Lysine, arginines and aromatic rings lie side by side at this site on Peptidase M15A, so a binder must accommodate positive charge while covering nonpolar surface.

Target sequence: MQLTPHFSMEEVTESEYAVRYGIDNQTTDEHILANIKVAALGMEQVRMLLGHPCKINSWLRVEELEKIAAHKDYIGWCKRRTLSVDDASWFMYFTRKGHPKGYCIDFTCRLFGTPAEVVAKIRASGIRYDQLICEGTWVHISFAPAMRGEVLTATFIKGEPSYTTEA

Starting minibinder: MTEIEKKLVPLFKKLLAEEQEKKGKLPDYAVIDIIQVAIQKIDPGATELEREDFIEELFEIYKQ

Predicted complex (target, then binder):
Amino acid sequence: MQLTPHFSMEEVTESEYAVRYGIDNQTTDEHILANIKVAALGMEQVRMLLGHPCKINSWLRVEELEKIAAHKDYIGWCKRRTLSVDDASWFMYFTRKGHPKGYCIDFTCRLFGTPAEVVAKIRASGIRYDQLICEGTWVHISFAPAMRGEVLTATFIKGEPSYTTEA
Amino acid sequence: MTEIEKKLVPLFKKLLAEEQEKKGKLPDYAVIDIIQVAIQKIDPGATELEREDFIEELFEIYKQ
């Protein structure tokens, strides 16, 4: 089903991890479906800005999928806060994540440029976003309603990401 | 209660009421989003840890 001229529900839900682990990466939640539409409209602005097709690497991640995909980050998040790895910690971690809510897209646009070049172009554009991250080999964008305009760059030390704020 | 919290709590309650009028009962994750909107409006310079503390405080108020 097409959500917008260039983005489809098939692209939102496609996941190698979901297939590998037998996870149904779908939603009937009206709030999440509305968020997905907001993000698709935001991505249309990005698509128009960049002038080339965007390859969606990851968008919706239902809770079961997020537990797998974000496990390492979640453990680190707990350690940095001296929290037990338990259901209460998971709730606070998970309810803030944008991929489960449909707000976040990991993508590339190789015909335009590198992830760093894509981030720089979006940052200069006036497009409203909550979070924009250069993840090294892909771009992460969030259209969460806070619209913080936060720009980060990931660097990797021994396979661990470290995020720095762009001034 | 800090000066930021004195502004933050009423704004959160206002935004929550407005969204509930439009959409009815909200799931917890949507309430968290409303809290973050309120934080961004009142204290856009909040650190990540400050945001987490505000979220915990406001969500506890909501659950009461």
């Amino acid at each position: 089903m097409q959500l917008t001229p260039h983005f489809s529900m098939e692209e939102v839900t496609e996941s190698e991890y979901a297939v590998r682990y037998g996870i149904d990466n779908q939603t009937t939640d009206e709030h999440i479906l509305a968020n997905i539409k907001v993000a698709a409209l935001g991505m249309e602005q990005v698509r128009m800005l960049l002038g080339h097709p965007c390859k969606i690497n990851s968008w919706l991640r239902v809770e079961e999928l997020e537990k797998i995909a974000a496990h390492k980050d979640y453990i680190g998040w707990c350690k940095r806060r001296t929290l037990s790895v338990d259901d209460a910690s998971w709730f606070m971690y998970f309810t803030r994540k944008g991929h489960p809510k449909g707000y976040c897209i990991d993508f590339t646009c190789r015909l335009f440029g590198t992830p760093a070049e894509v981030v720089a172009k979006i940052r200069a554009s006036g497009i409203r976003y909550d979070q924009l991250i250069c993840e090294g080999t892909w771009v992460h964008i969030s259209f969460a309603p806070a619209m913080r305009g936060e720009v980060l760059t990931a660097t990797f030390i021994k396979g661990e990401p470290s995020y720095t704020t762009e001034a | 209660m800090t000066e930021i919290e004195k502004k933050l709590v009423p704004l959160f309650k206002k935004l929550l009421a407005e969204e509930q009028e439009k959409k009815g009962k909200l799931p917890d994750y949507a309430v968290i989003d409303i809290i973050q909107v309120a934080i961004q409006k009142i204290d856009p310079g909040a650190t990540e840890l400050e945001r987490e503390d505000f979220i915990e405080e406001l969500f506890e108020i909501y659950k009461q």

The structures are models, and all effects on binding are estimates untested by experiment. Each step makes substitutions in the binder and is compared with the incumbent, the best design so far. Substitutions carry forward only when they produce a new incumbent.

## Step 1

Problem: What follows from glutamine in place of Asp28, which rests on target Phe91, and aspartate in place of Tyr29, which hydrogen-bonds to target Asp29 and lies against His31, Ile32 and Lys101?

Solution: Predicted affinity falls sharply, and no reliable pose emerges. Losing the ring and putting an acid near the target's aspartate may both hurt.

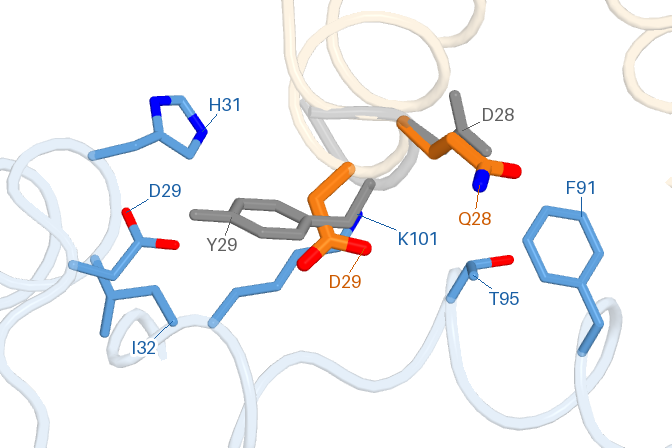
Aspartate at 29 and glutamine at 28 near target Asp29, His31 and Phe91, with old side chains gray, new ones orange and target residues blue. In every panel, a dashed line is a polar contact in that particular model; some don't hold up in repeat predictions, and the text doesn't count them.

## Step 2

Problem: What about arginine in place of Asp28, against target Phe91, and aspartate in place of Gln36, which grazes target Arg96 and Ala146?

Solution: The pair is predicted to be deleterious. Arg28 still meets Phe91 and Asp36 brushes only Ala146, so the contacts explain little.

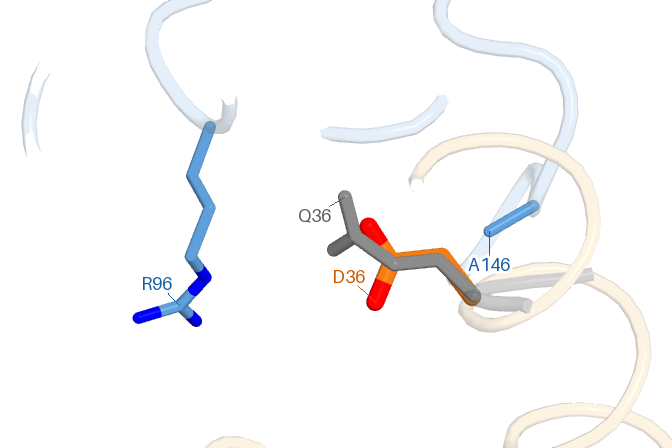
Aspartate at 36 with target Arg96 and Ala146.

## Step 3

Problem: How does the binder fare with histidine in place of Tyr29, beside target Asp29 and His31, and alanine in place of Gln40, against target Ala146 and Arg148?

Solution: Expected affinity drops steeply, leaving the pose uncertain. Both side chains shrink, probably surrendering packing.

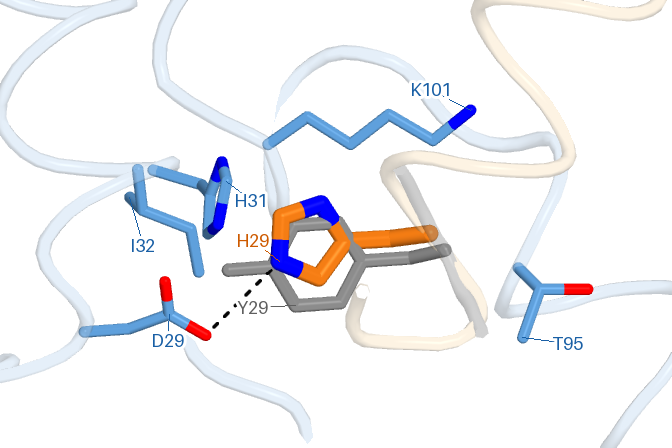
Histidine at 29 near target Asp29, His31 and Lys101.

## Step 4

Problem: Ile32 contacts target Thr95, while Glu52 hydrogen-bonds to target Trp77 and forms salt bridges with Arg81 and Arg96. What happens with arginine in place of Ile32 and asparagine in place of Glu52?

Solution: Predicted affinity falls greatly, with no dependable pose. Adding positive charge and removing negative charge likely suits this basic surface poorly.

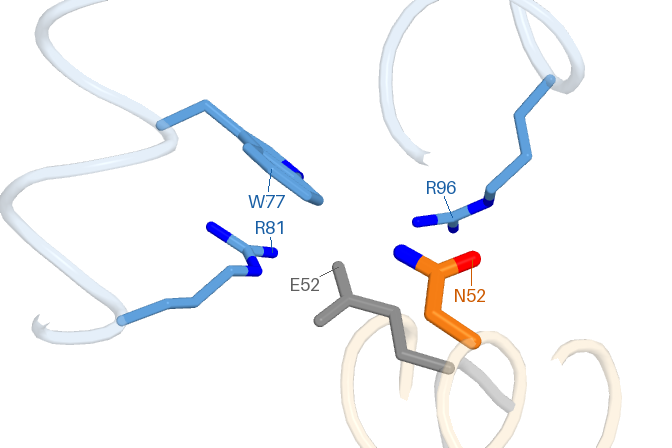
Asparagine at 52, overlaid on the earlier pose, with target Trp77, Arg81 and Arg96.

## Step 5

Problem: What comes of asparagine in place of Gln36, which skims target Arg96 and Ala146, and glutamine in place of Glu52, partner of target Arg81 and Arg96?

Solution: These are predicted to be strongly deleterious, and the binder's placement is unresolved. Glutamine keeps glutamate's size but cannot form salt bridges, a plausible cause.

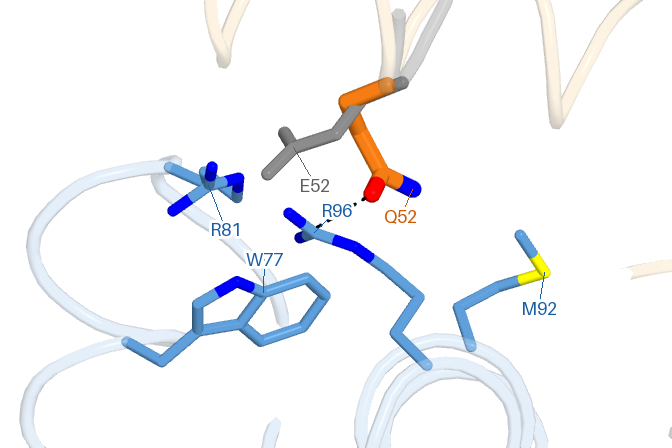
Glutamine at 52 near target Trp77, Arg81 and Arg96.

## Step 6

Problem: Gln40 lies against target Ala146 and Arg148, and Arg51 sits near that same arginine. What about aspartate in place of Gln40 and leucine in place of Arg51?

Solution: A large reduction in affinity is expected, without a trustworthy pose. Charge alone would favor these changes, so lost packing may matter more.

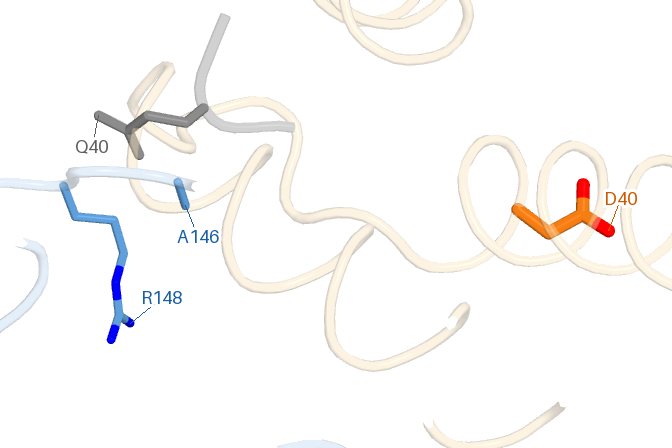
Aspartate at 40, overlaid on the earlier pose, with target Ala146 and Arg148.

## Step 7

Problem: What results from serine in place of Tyr29, against target His31, Ile32 and Lys101, and glutamine in place of Glu48, which pairs with target Arg96?

Solution: Predicted affinity plunges and the pose is indeterminate. Serine's hydroxyl probably cannot reach as far as tyrosine's, and neutralizing Glu48 may add to the loss.

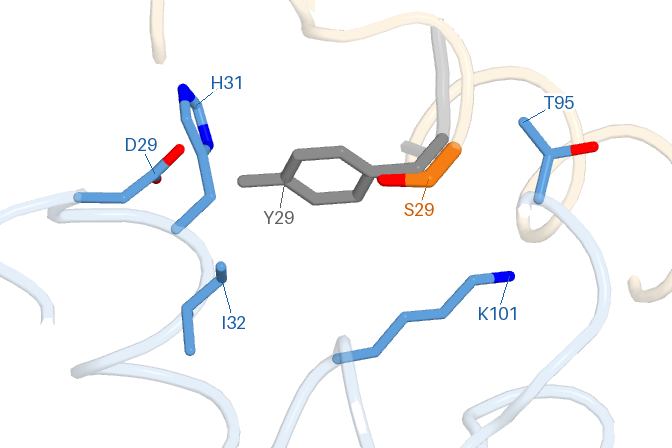
Serine at 29 near target Asp29, His31 and Lys101.

## Step 8

Problem: Asp33 pairs with target Lys101, hydrogen-bonds to Tyr103 and touches Pro145. What does glutamate in place of Asp33 do, with lysine in place of Gln40, beside target Arg148?

Solution: The combination is expected to reduce affinity severely, and no convincing pose appears. The longer acid may overshoot its partners, or the lysine may repel Arg148.

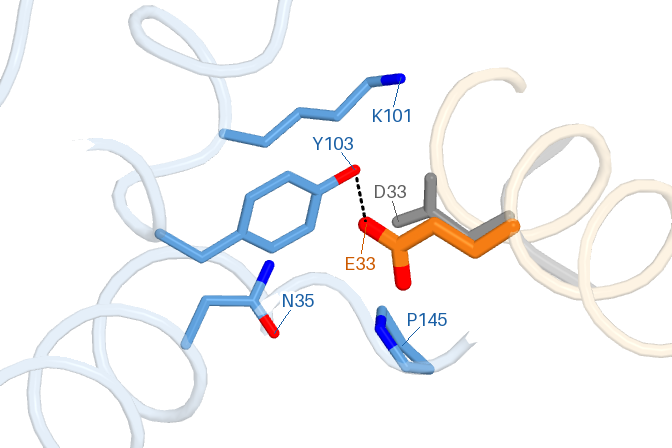
Glutamate at 33 near target Lys101, Tyr103 and Pro145.

## Step 9

Problem: What about alanine in place of Glu50, which has no lasting target contact, and aspartate in place of Glu56, which grazes target Met92?

Solution: Predicted affinity rises, making this the incumbent. Asp56 forms salt bridges with target Arg81 and Arg96, the likely gain, while Ala50 stays out of contact. Binder Glu48 loses its bridge to Arg96, but binder Tyr29 now meets target Thr95 and binder Ile32 meets Arg96.

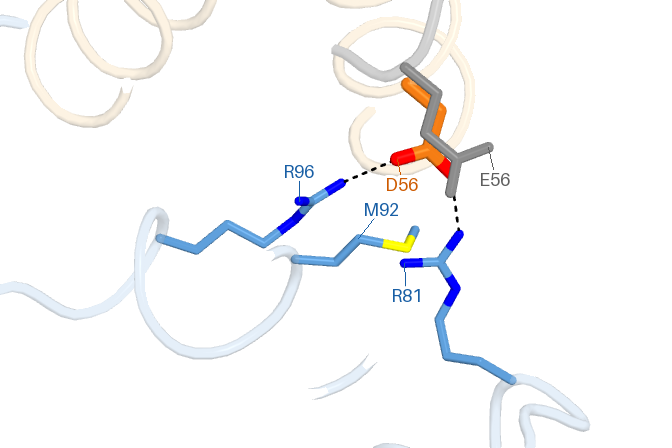
Aspartate at 56 with target Arg81, Met92 and Arg96.

## Step 10

Problem: What follows from serine in place of Pro27, against target His31, and leucine in place of Gln40, against target Ala146 and Arg148?

Solution: The predicted effect is heavily deleterious, with no credible pose. Serine may loosen the binder's loop, and leucine lacks a polar tip to lie beside arginine.

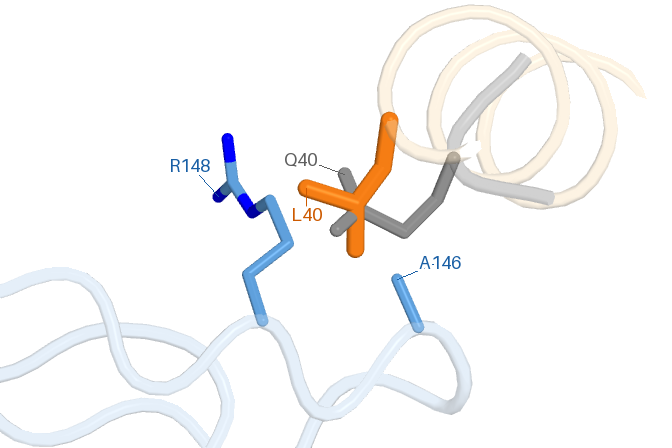
Leucine at 40 with target Ala146 and Arg148.

## Step 11

Problem: Leu26 brushes target His31, and Pro27 rests on it. How do phenylalanine in place of Leu26 and valine in place of Pro27 fare?

Solution: Predicted affinity falls far, and the pose is unsettled. Nonpolar bulk may not replace proline's backbone constraint.

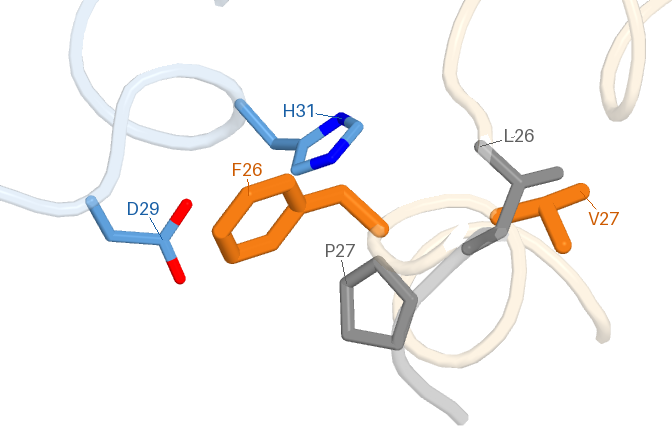
Phenylalanine at 26 and valine at 27, overlaid on the earlier pose, with target Asp29 and His31.

## Step 12

Problem: What happens with tyrosine in place of Asp33, partner of target Lys101 and Tyr103, and glutamine in place of Glu52, partner of target Arg81 and Arg96?

Solution: They are expected to reduce affinity greatly, leaving no reliable pose. Removing charge from both acidic anchors is the probable reason.

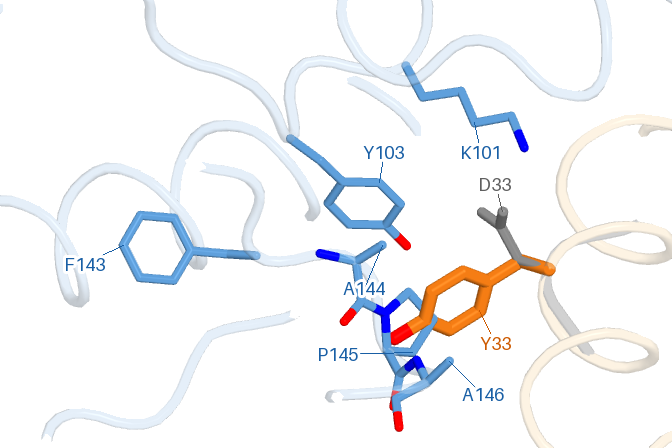
Tyrosine at 33, overlaid on the earlier pose, near target Lys101, Tyr103 and Pro145.

## Step 13

Problem: What about methionine in place of Lys25, which skims target His31, and alanine in place of Pro27, which leans on it?

Solution: Predicted affinity falls. Neither new residue keeps steady contact with the target, suggesting that the loop's fit against His31 matters.

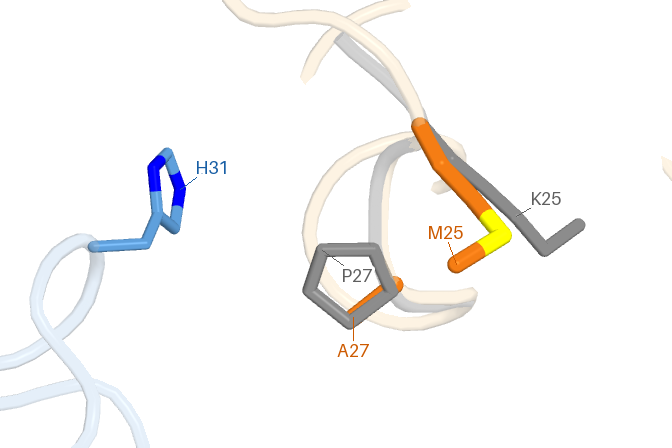
Alanine at 27 and methionine at 25 with target His31.

## Step 14

Problem: What comes of methionine in place of Ala30, which lacks steady target contact, and glycine in place of Gln36, which grazes target Ala146?

Solution: The pair is predicted to be beneficial and becomes the incumbent. Met30 reaches target His31, plausibly adding nonpolar packing, while Gly36 still just brushes Ala146. Binder Lys23 leaves His31, and binder Tyr29 leaves target Thr95.

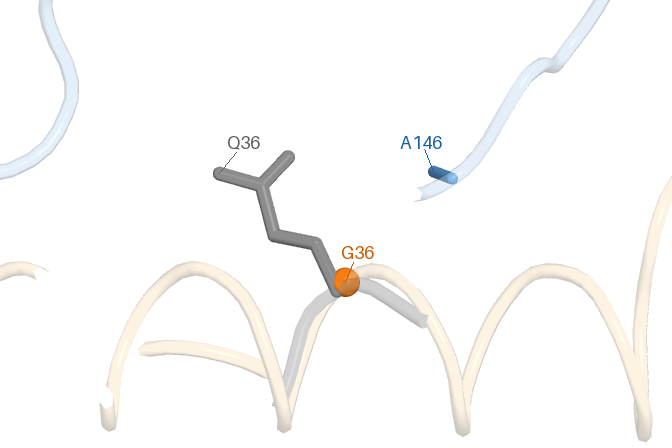
Glycine at 36 with target Ala146.

## Step 15

Problem: What results from glutamate in place of Leu49, which has no persistent target contact, and aspartate in place of Glu52, paired with target Arg81 and Arg96?

Solution: These are expected to enhance affinity, giving a new incumbent. Asp52 keeps both salt bridges, hydrogen-bonds to target Trp77 and adds a backbone hydrogen bond with Arg96. Glu49 grazes Arg81, which also gains a bridge to binder Asp53. The shorter acid may seat this helix more snugly.

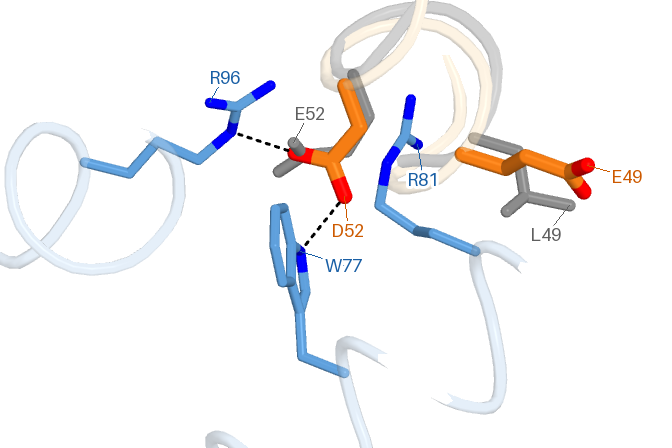
Aspartate at 52 and glutamate at 49 with target Trp77, Arg81 and Arg96.

## Step 16

Problem: How do leucine in place of Val37, on target Pro145, and tyrosine in place of Phe59, on target Phe91 and Met92, fare?

Solution: Predicted affinity falls. Tyr59 keeps the same neighbors, but Leu37 only skims Pro145 and Ala146, so looser packing may be responsible.

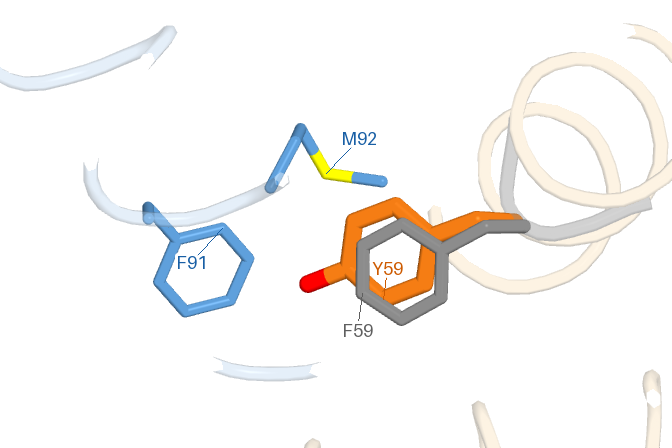
Tyrosine at 59 with target Phe91 and Met92.

## What the target wants

The best design comes from step 15 and retains the substitutions of steps 9 and 14. Its predicted affinity is far above the start's, with a confidently modeled interface.

Final sequence: MTEIEKKLVPLFKKLLAEEQEKKGKLPDYMVIDIIGVAIQKIDPGATEEARDDFIDELFEIYKQ

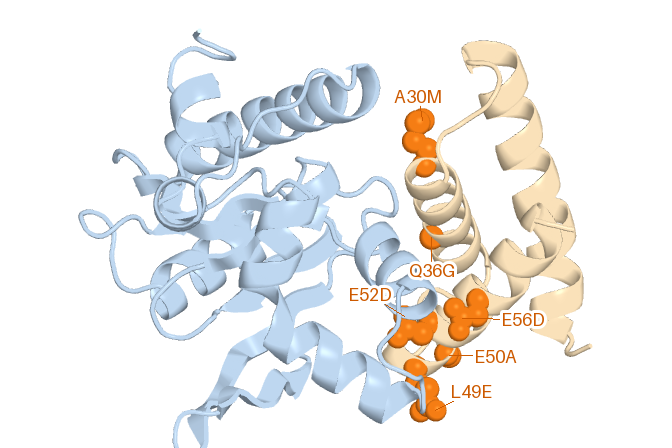
The final complex, with the target pale blue, the binder pale orange and side chains changed from the start as orange spheres.

The predictions favor aspartates at binder positions 52, 53 and 56 around target Arg81 and Arg96, and at 33 facing target Lys101 and Tyr103. They favor binder Pro27, Tyr29 and Met30 around target His31, with the tyrosine hydrogen-bonding to target Asp29. Nonpolar side chains at binder 32, 37, 55 and 59 cover target Thr95, Pro145, Arg96 and Phe91, respectively, while binder Gln40 lies against target Ala146 and Arg148.

The models argue against neutralizing position 52 or replacing binder Pro27, Tyr29, Asp33 or Gln40. Because substitutions always come in pairs, each individual preference remains an inference.